The binder covers a patch made mostly of loops on a DUF2461 family protein from Pseudomonadota. Two loop stretches, both containing glycine and proline, form most of this surface, and a helix adds an arginine.

The target sequence: MLVELDIFSGRPNPRWELDERDRAELQRLQAALAPARGAPPEPPGLGYKGFSYGDASGHCRAFQGHVECPDGPLADPSFSVERFLLDRLPAEFAPLRDRIAASLA

The starting design, a helical minibinder of 83 residues: MTADELFEEYERLRRYALDLARRYGNLELTRAIMRQLEQDVREYLARHGGGNPAALEIVARSLEDNMAYYRQLEREAEAAAAQ

Every structure and outcome here is computed, not measured, with effects inferred by comparing predicted interfaces. Each step makes one or more swaps in the current lead, the best binder design so far.

## Step 1: L37Y

The starting design has no reliable placement on the target, so binder L37 has no known partners. Is the L37Y variant a poorer binder? No, it is predicted to be a better one, and it becomes the current lead. The tyrosine rests against target S9 and G10, where its broad ring may help seat the helix.

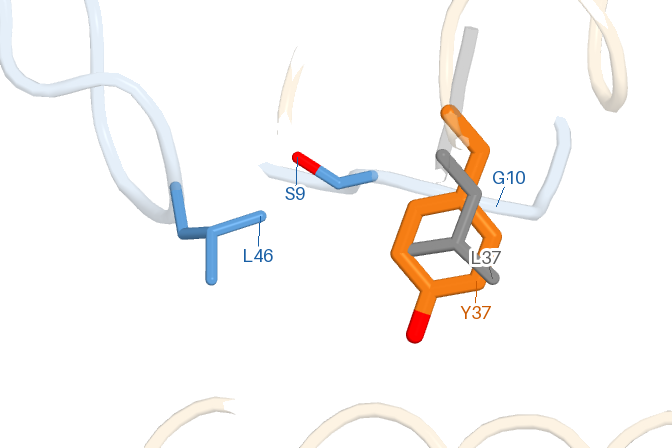
L37Y is shown with target S9, G10 and L46, with the old side chain gray, the new one orange and target residues blue. Throughout, dashed lines are the polar contacts of just the one model drawn; the text goes by what most predictions agree on, which may be fewer bonds.

## Step 2: Y37F+D40E

On binder helix 2, Y37 lies against target S9 and G10, while D40 grazes target S9, G45, L46 and K49. Would swapping in Y37F+D40E be an upgrade? No, a predicted downgrade. Phenylalanine keeps the ring's contacts and glutamate hydrogen-bonds to target S9, so the contacts do not explain the loss.

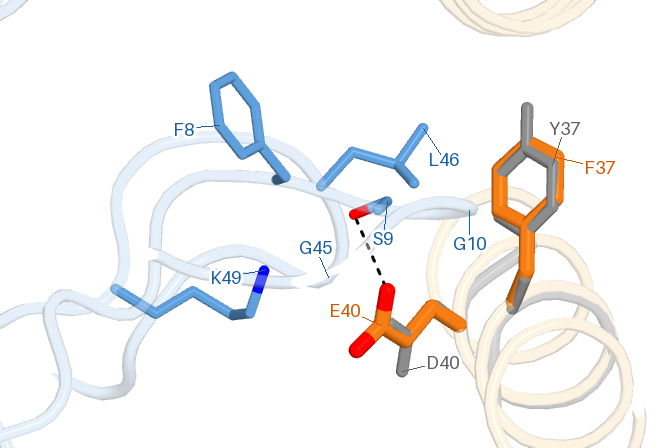
Y37F+D40E is shown with target F8, S9, G10, G45, L46 and K49.

## Step 3: I33Q+Y69S

Binder I33, on helix 2, touches target G10, R11 and P12, and binder Y69, on helix 3, shares the last two. Should we expect I33Q+Y69S to boost binding? No, expect a steep decline. The binder has no dependable placement. Losing a ring against proline may matter, but the two swaps cannot be separated.

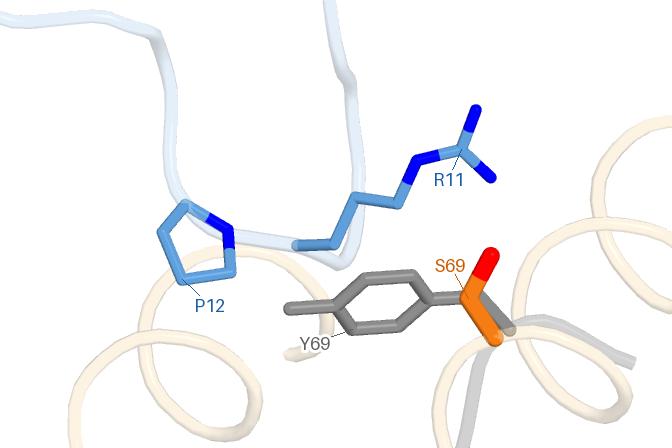
Y69S is overlaid on the earlier pose beside target R11 and P12.

## Step 4: Y44Q+D65M

Binder Y44, on helix 2, leans on target L46, and binder D65, on helix 3, brushes target R11. Is Y44Q+D65M a poorer binder than the current lead? Yes, it is modelled as poorer. Both new residues keep the same partners, leaving the cause unclear.

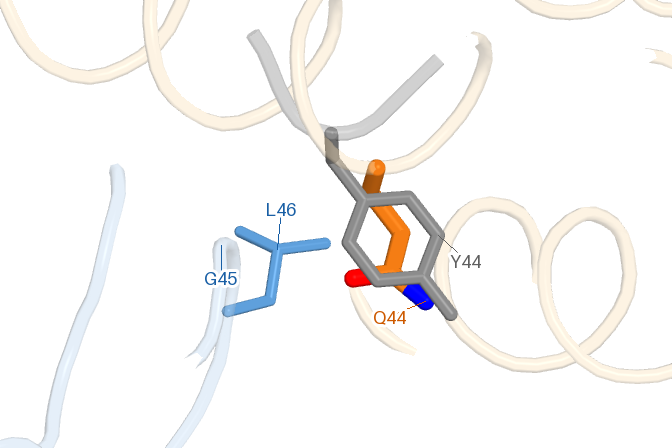
Y44Q appears with target G45 and L46.

## Step 5: Y44E

Suppose we make Y44E alone, replacing the ring against target L46 with an acid. Is that an upgrade? No, a large predicted downgrade, with no trustworthy docking. A carboxylate probably suits leucine poorly, especially on a loop that also carries target E42.

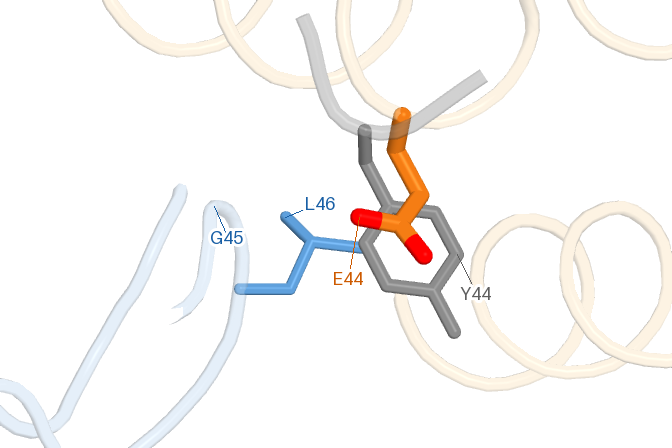
Y44E is overlaid on the earlier pose beside target G45 and L46.

## Step 6: Y70F

Binder Y70, on helix 3, hydrogen-bonds to the backbone of target G10. Should Y70F boost binding? No, expect a sharp decline. The complex becomes uncertain. Phenylalanine lacks only the hydroxyl, which suggests that this particular lead depends on that bond.

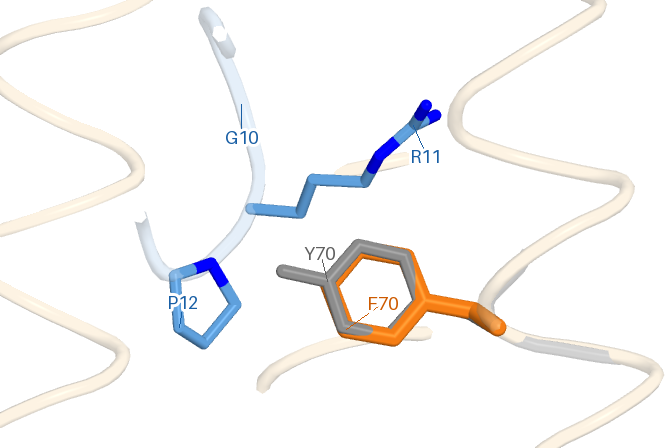
Y70F is overlaid on the earlier pose beside target G10, R11 and P12.

## Step 7: Y37W+Y44F

Binder Y37 covers target S9 and G10, and binder Y44 meets target L46. Does Y37W+Y44F make a poorer binder? Yes, far poorer in the prediction, with no settled placement. Both positions stay aromatic, so rings alone seem insufficient. Added bulk or a missing hydroxyl could be responsible.

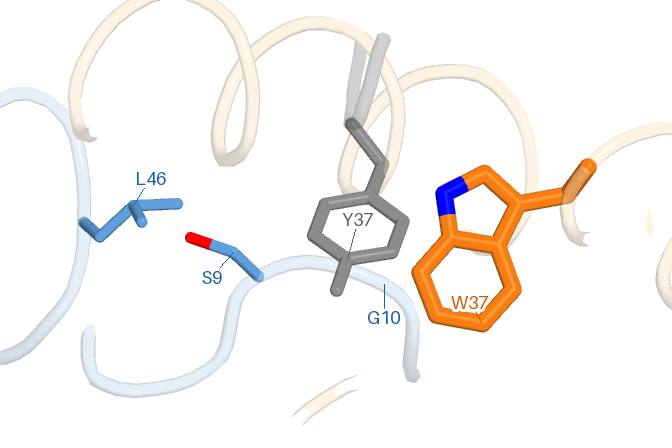
Y37W is overlaid on the earlier pose beside target S9, G10 and L46.

## Step 8: Y44L

Suppose Y44L gives target L46 another leucine as its neighbour in place of tyrosine. Would that be an upgrade? No, the computed downgrade is large. The binder cannot be reliably placed, so hydrophobicity alone is apparently not enough here.

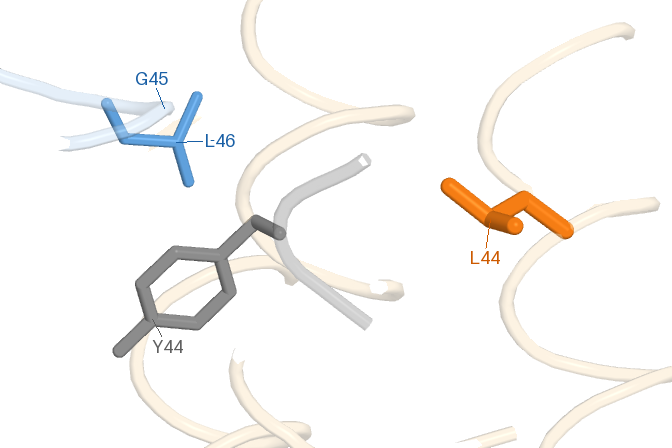
Y44L is overlaid on the earlier pose beside target G45 and L46.

## Step 9: Y44I+D65E

The current lead still carries only L37Y, with its Y44 against target L46 and its D65 skimming target R11. Should we expect a boost from Y44I+D65E? No, expect a severe decline. No convincing complex emerges. Isoleucine may share leucine's shortcoming, though the longer acid could also contribute.

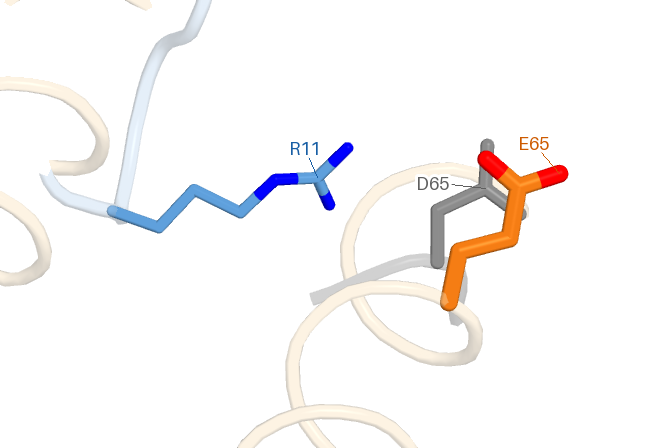
D65E is overlaid on the earlier pose beside target R11.

## Step 10: I33R

Binder I33 sits against target G10, R11 and P12. Is the I33R variant a poorer binder? No, it is predicted to be far better, and it becomes the current lead.

The arginine keeps only target P12, but binder helix 3 gains contacts. Its R61 meets target R99, while its D65 presses against target F8 and makes a backbone hydrogen bond with target R11. The benefit may therefore be indirect, with the swap letting the neighbouring helix settle closer.

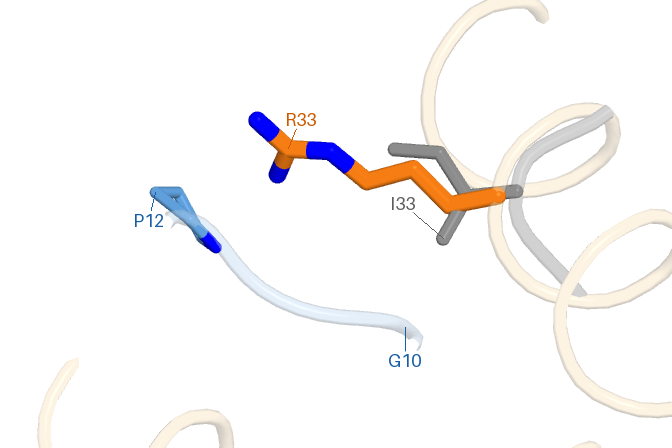
I33R is shown with target G10 and P12, with the old binder overlaid on the new pose.

## Step 11: I58V

Binder I58, on helix 3, touches target L46. Would trimming it with I58V be an upgrade? No, the prediction is more of a wash, and isoleucine stays. Valine still reaches target L46, so the extra carbon seems dispensable.

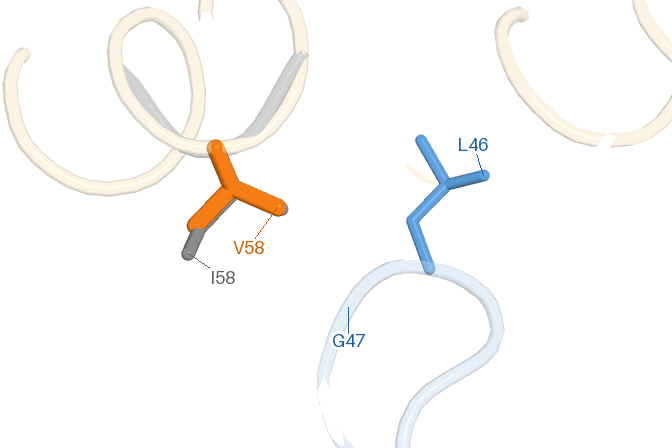
I58V appears with target L46 and G47.

## Step 12: D65K

Binder D65 now has its contact with target F8, its backbone hydrogen bond with target R11 and a salt bridge to target R99. Should D65K boost binding? No, expect a steep decline. The docking becomes unreliable, plausibly because lysine replaces an attraction with a positive charge near two target arginines.

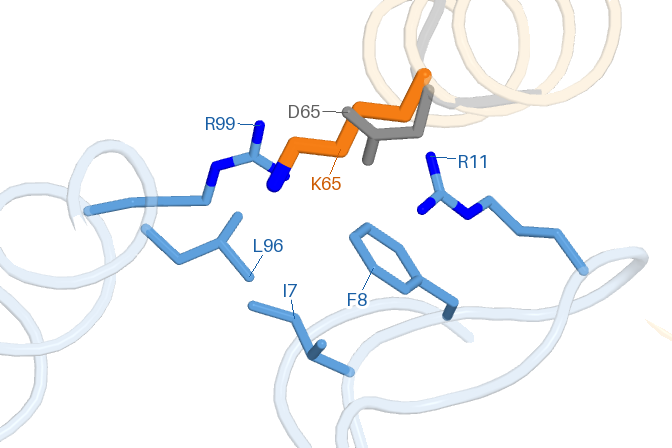
D65K is overlaid on the earlier pose beside target I7, F8, R11, L96 and R99.

## Step 13: R33M+D65A

Binder R33 rests on target P12, and binder D65 engages target F8, R11 and R99. Is R33M+D65A a poorer binder? Yes, it is modelled as much poorer.

Methionine touches target G10, R11 and P12, as isoleucine did, while alanine only grazes target R11. Binder D40 gains target S9, but binder Y44 and I58 lose target G45 and L46, respectively. Losing the salt bridge probably hurts, although neither swap is isolated.

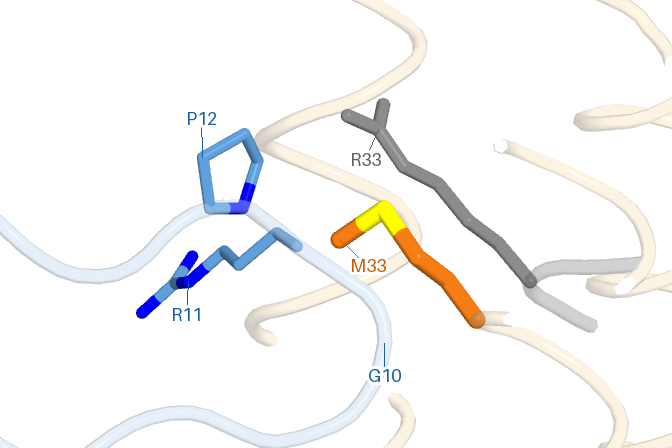
R33M appears with target G10, R11 and P12.

## Step 14: R47F

Binder R47, on helix 2, forms a salt bridge with target E42. Suppose we swap in R47F: is that an upgrade? No, a predicted downgrade. Phenylalanine finds no lasting partner. Binder R33 and M34 gain contacts around target G10, while binder I58 and R61 let go of target L46 and R99. The charge pair may help hold the binder's alignment.

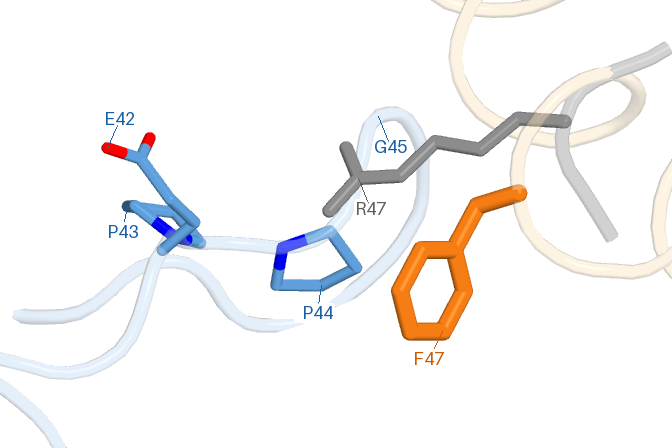
R47F appears with target E42, P43, P44 and G45.

## Step 15: Y44F

Binder Y44 now lies across target G45 and L46. Should Y44F on its own boost binding? No, expect a large decline, with no dependable placement. The hydroxyl seems important, although the modelled contacts show no hydrogen bond to explain why.

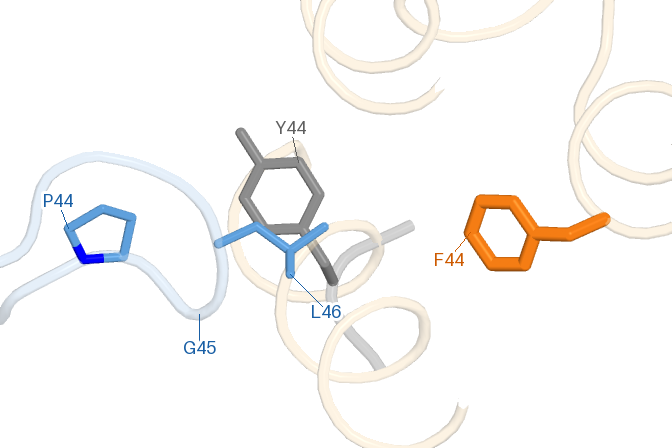
Y44F is overlaid on the earlier pose beside target P44, G45 and L46.

## Step 16: D65N

D65N keeps the shape of the binder residue that meets target F8, R11 and R99, but removes its charge. Is this a poorer binder? Yes, far poorer by prediction.

Asparagine hydrogen-bonds to target R11 but loses the other two partners, and the binder shifts. Its D40 gains target S9, while its Y44 and I58 lose target G45 and L46. So close a substitute points to the negative charge as what matters.

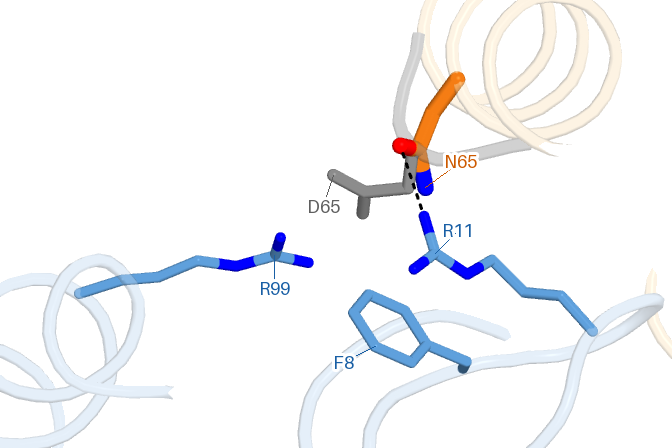
D65N appears with target F8, R11 and R99.

## Step 17: Y44R+R61M

Binder Y44 covers target G45 and L46, and binder R61 lies against target R99 despite their like charges. Would Y44R+R61M be an upgrade? No, it computes as a wash, and the current lead stands.

The new arginine touches target L46, and methionine keeps target R99. Binder R33 and M34 gain target G10, and binder Y37 gains target L46. Arginine's long stem and polar tip may stand in for tyrosine, or relief of repulsion at binder position 61 may offset a loss.

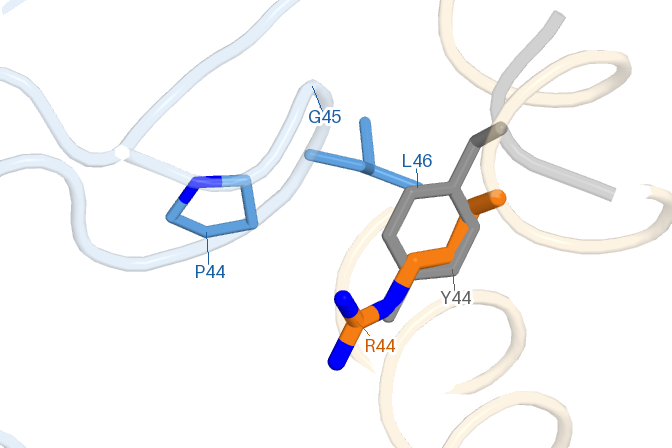
Y44R appears with target P44, G45 and L46.

## Step 18: Y37L+S62T

Binder Y37 rests on target S9 and G10, while binder S62, on helix 3, skims target S9 and L46. Should we expect Y37L+S62T to boost binding? Yes, a boost is predicted, and both swaps are kept.

Leucine retains target S9, threonine makes the same glancing contacts as serine, and binder Y70 loses its hydrogen bond to target G10. These contacts do not explain the gain, and neither swap can take sole credit. The tyrosine that helped in step 1 may be unnecessary in this altered setting.

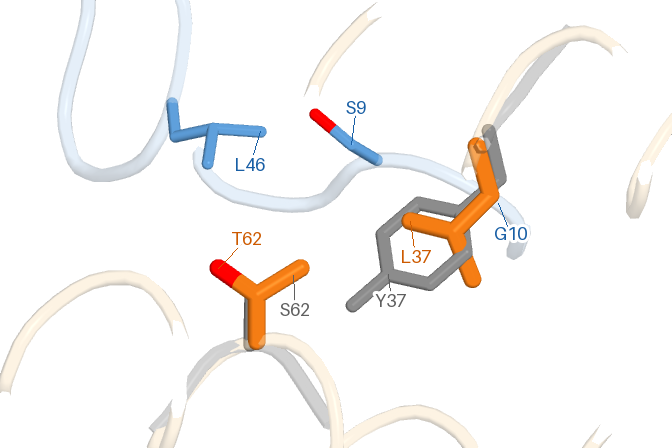
Y37L+S62T is shown with target S9, G10 and L46.

## What the target wants

The best design is the one from step 18: MTADELFEEYERLRRYALDLARRYGNLELTRARMRQLEQDVREYLARHGGGNPAALEIVARTLEDNMAYYRQLEREAEAAAAQ

With position 37 back to leucine, it differs from the start only by I33R+S62T, yet it is predicted to bind far better, through a confidently modelled interface.

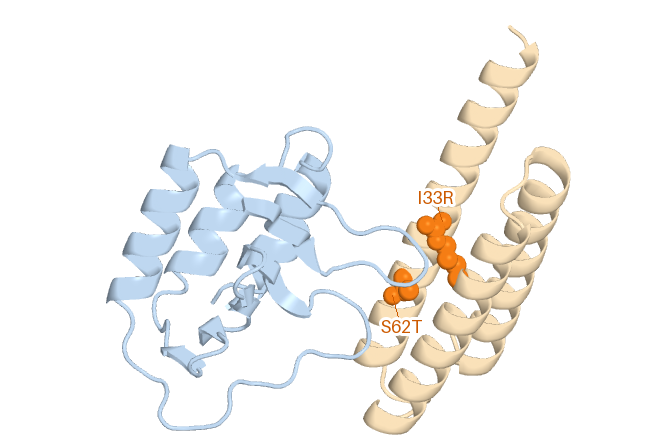
The final complex has the target in pale blue, the binder in pale orange and the side chains that differ from the start as orange spheres.

On binder helix 3, the predictions favor aspartate at 65, where it meets target F8, R11 and R99. Neutralizing or reversing that charge is costly. Binder N66 hydrogen-bonds to the backbone of target S9 and touches target G10, while binder Y69 covers target R11 and P12, though neither is tested alone. Binder position 58 accepts isoleucine or valine against target L46, and position 61 reaches target R99 with arginine or methionine.

On binder helix 2, they favor arginine over isoleucine at 33, beside target P12. Position 37 meets target S9 with tyrosine, or with leucine in the company of binder R33 and T62. Position 44 prefers tyrosine against target G45 and L46, with arginine tolerated alongside R61M. Acidic or purely hydrophobic replacements there are best avoided.

The predictions also favor keeping binder R47 and Y70 over phenylalanine, even though neither is among the final design's main contacts. What a contact is worth appears to depend on the design around it.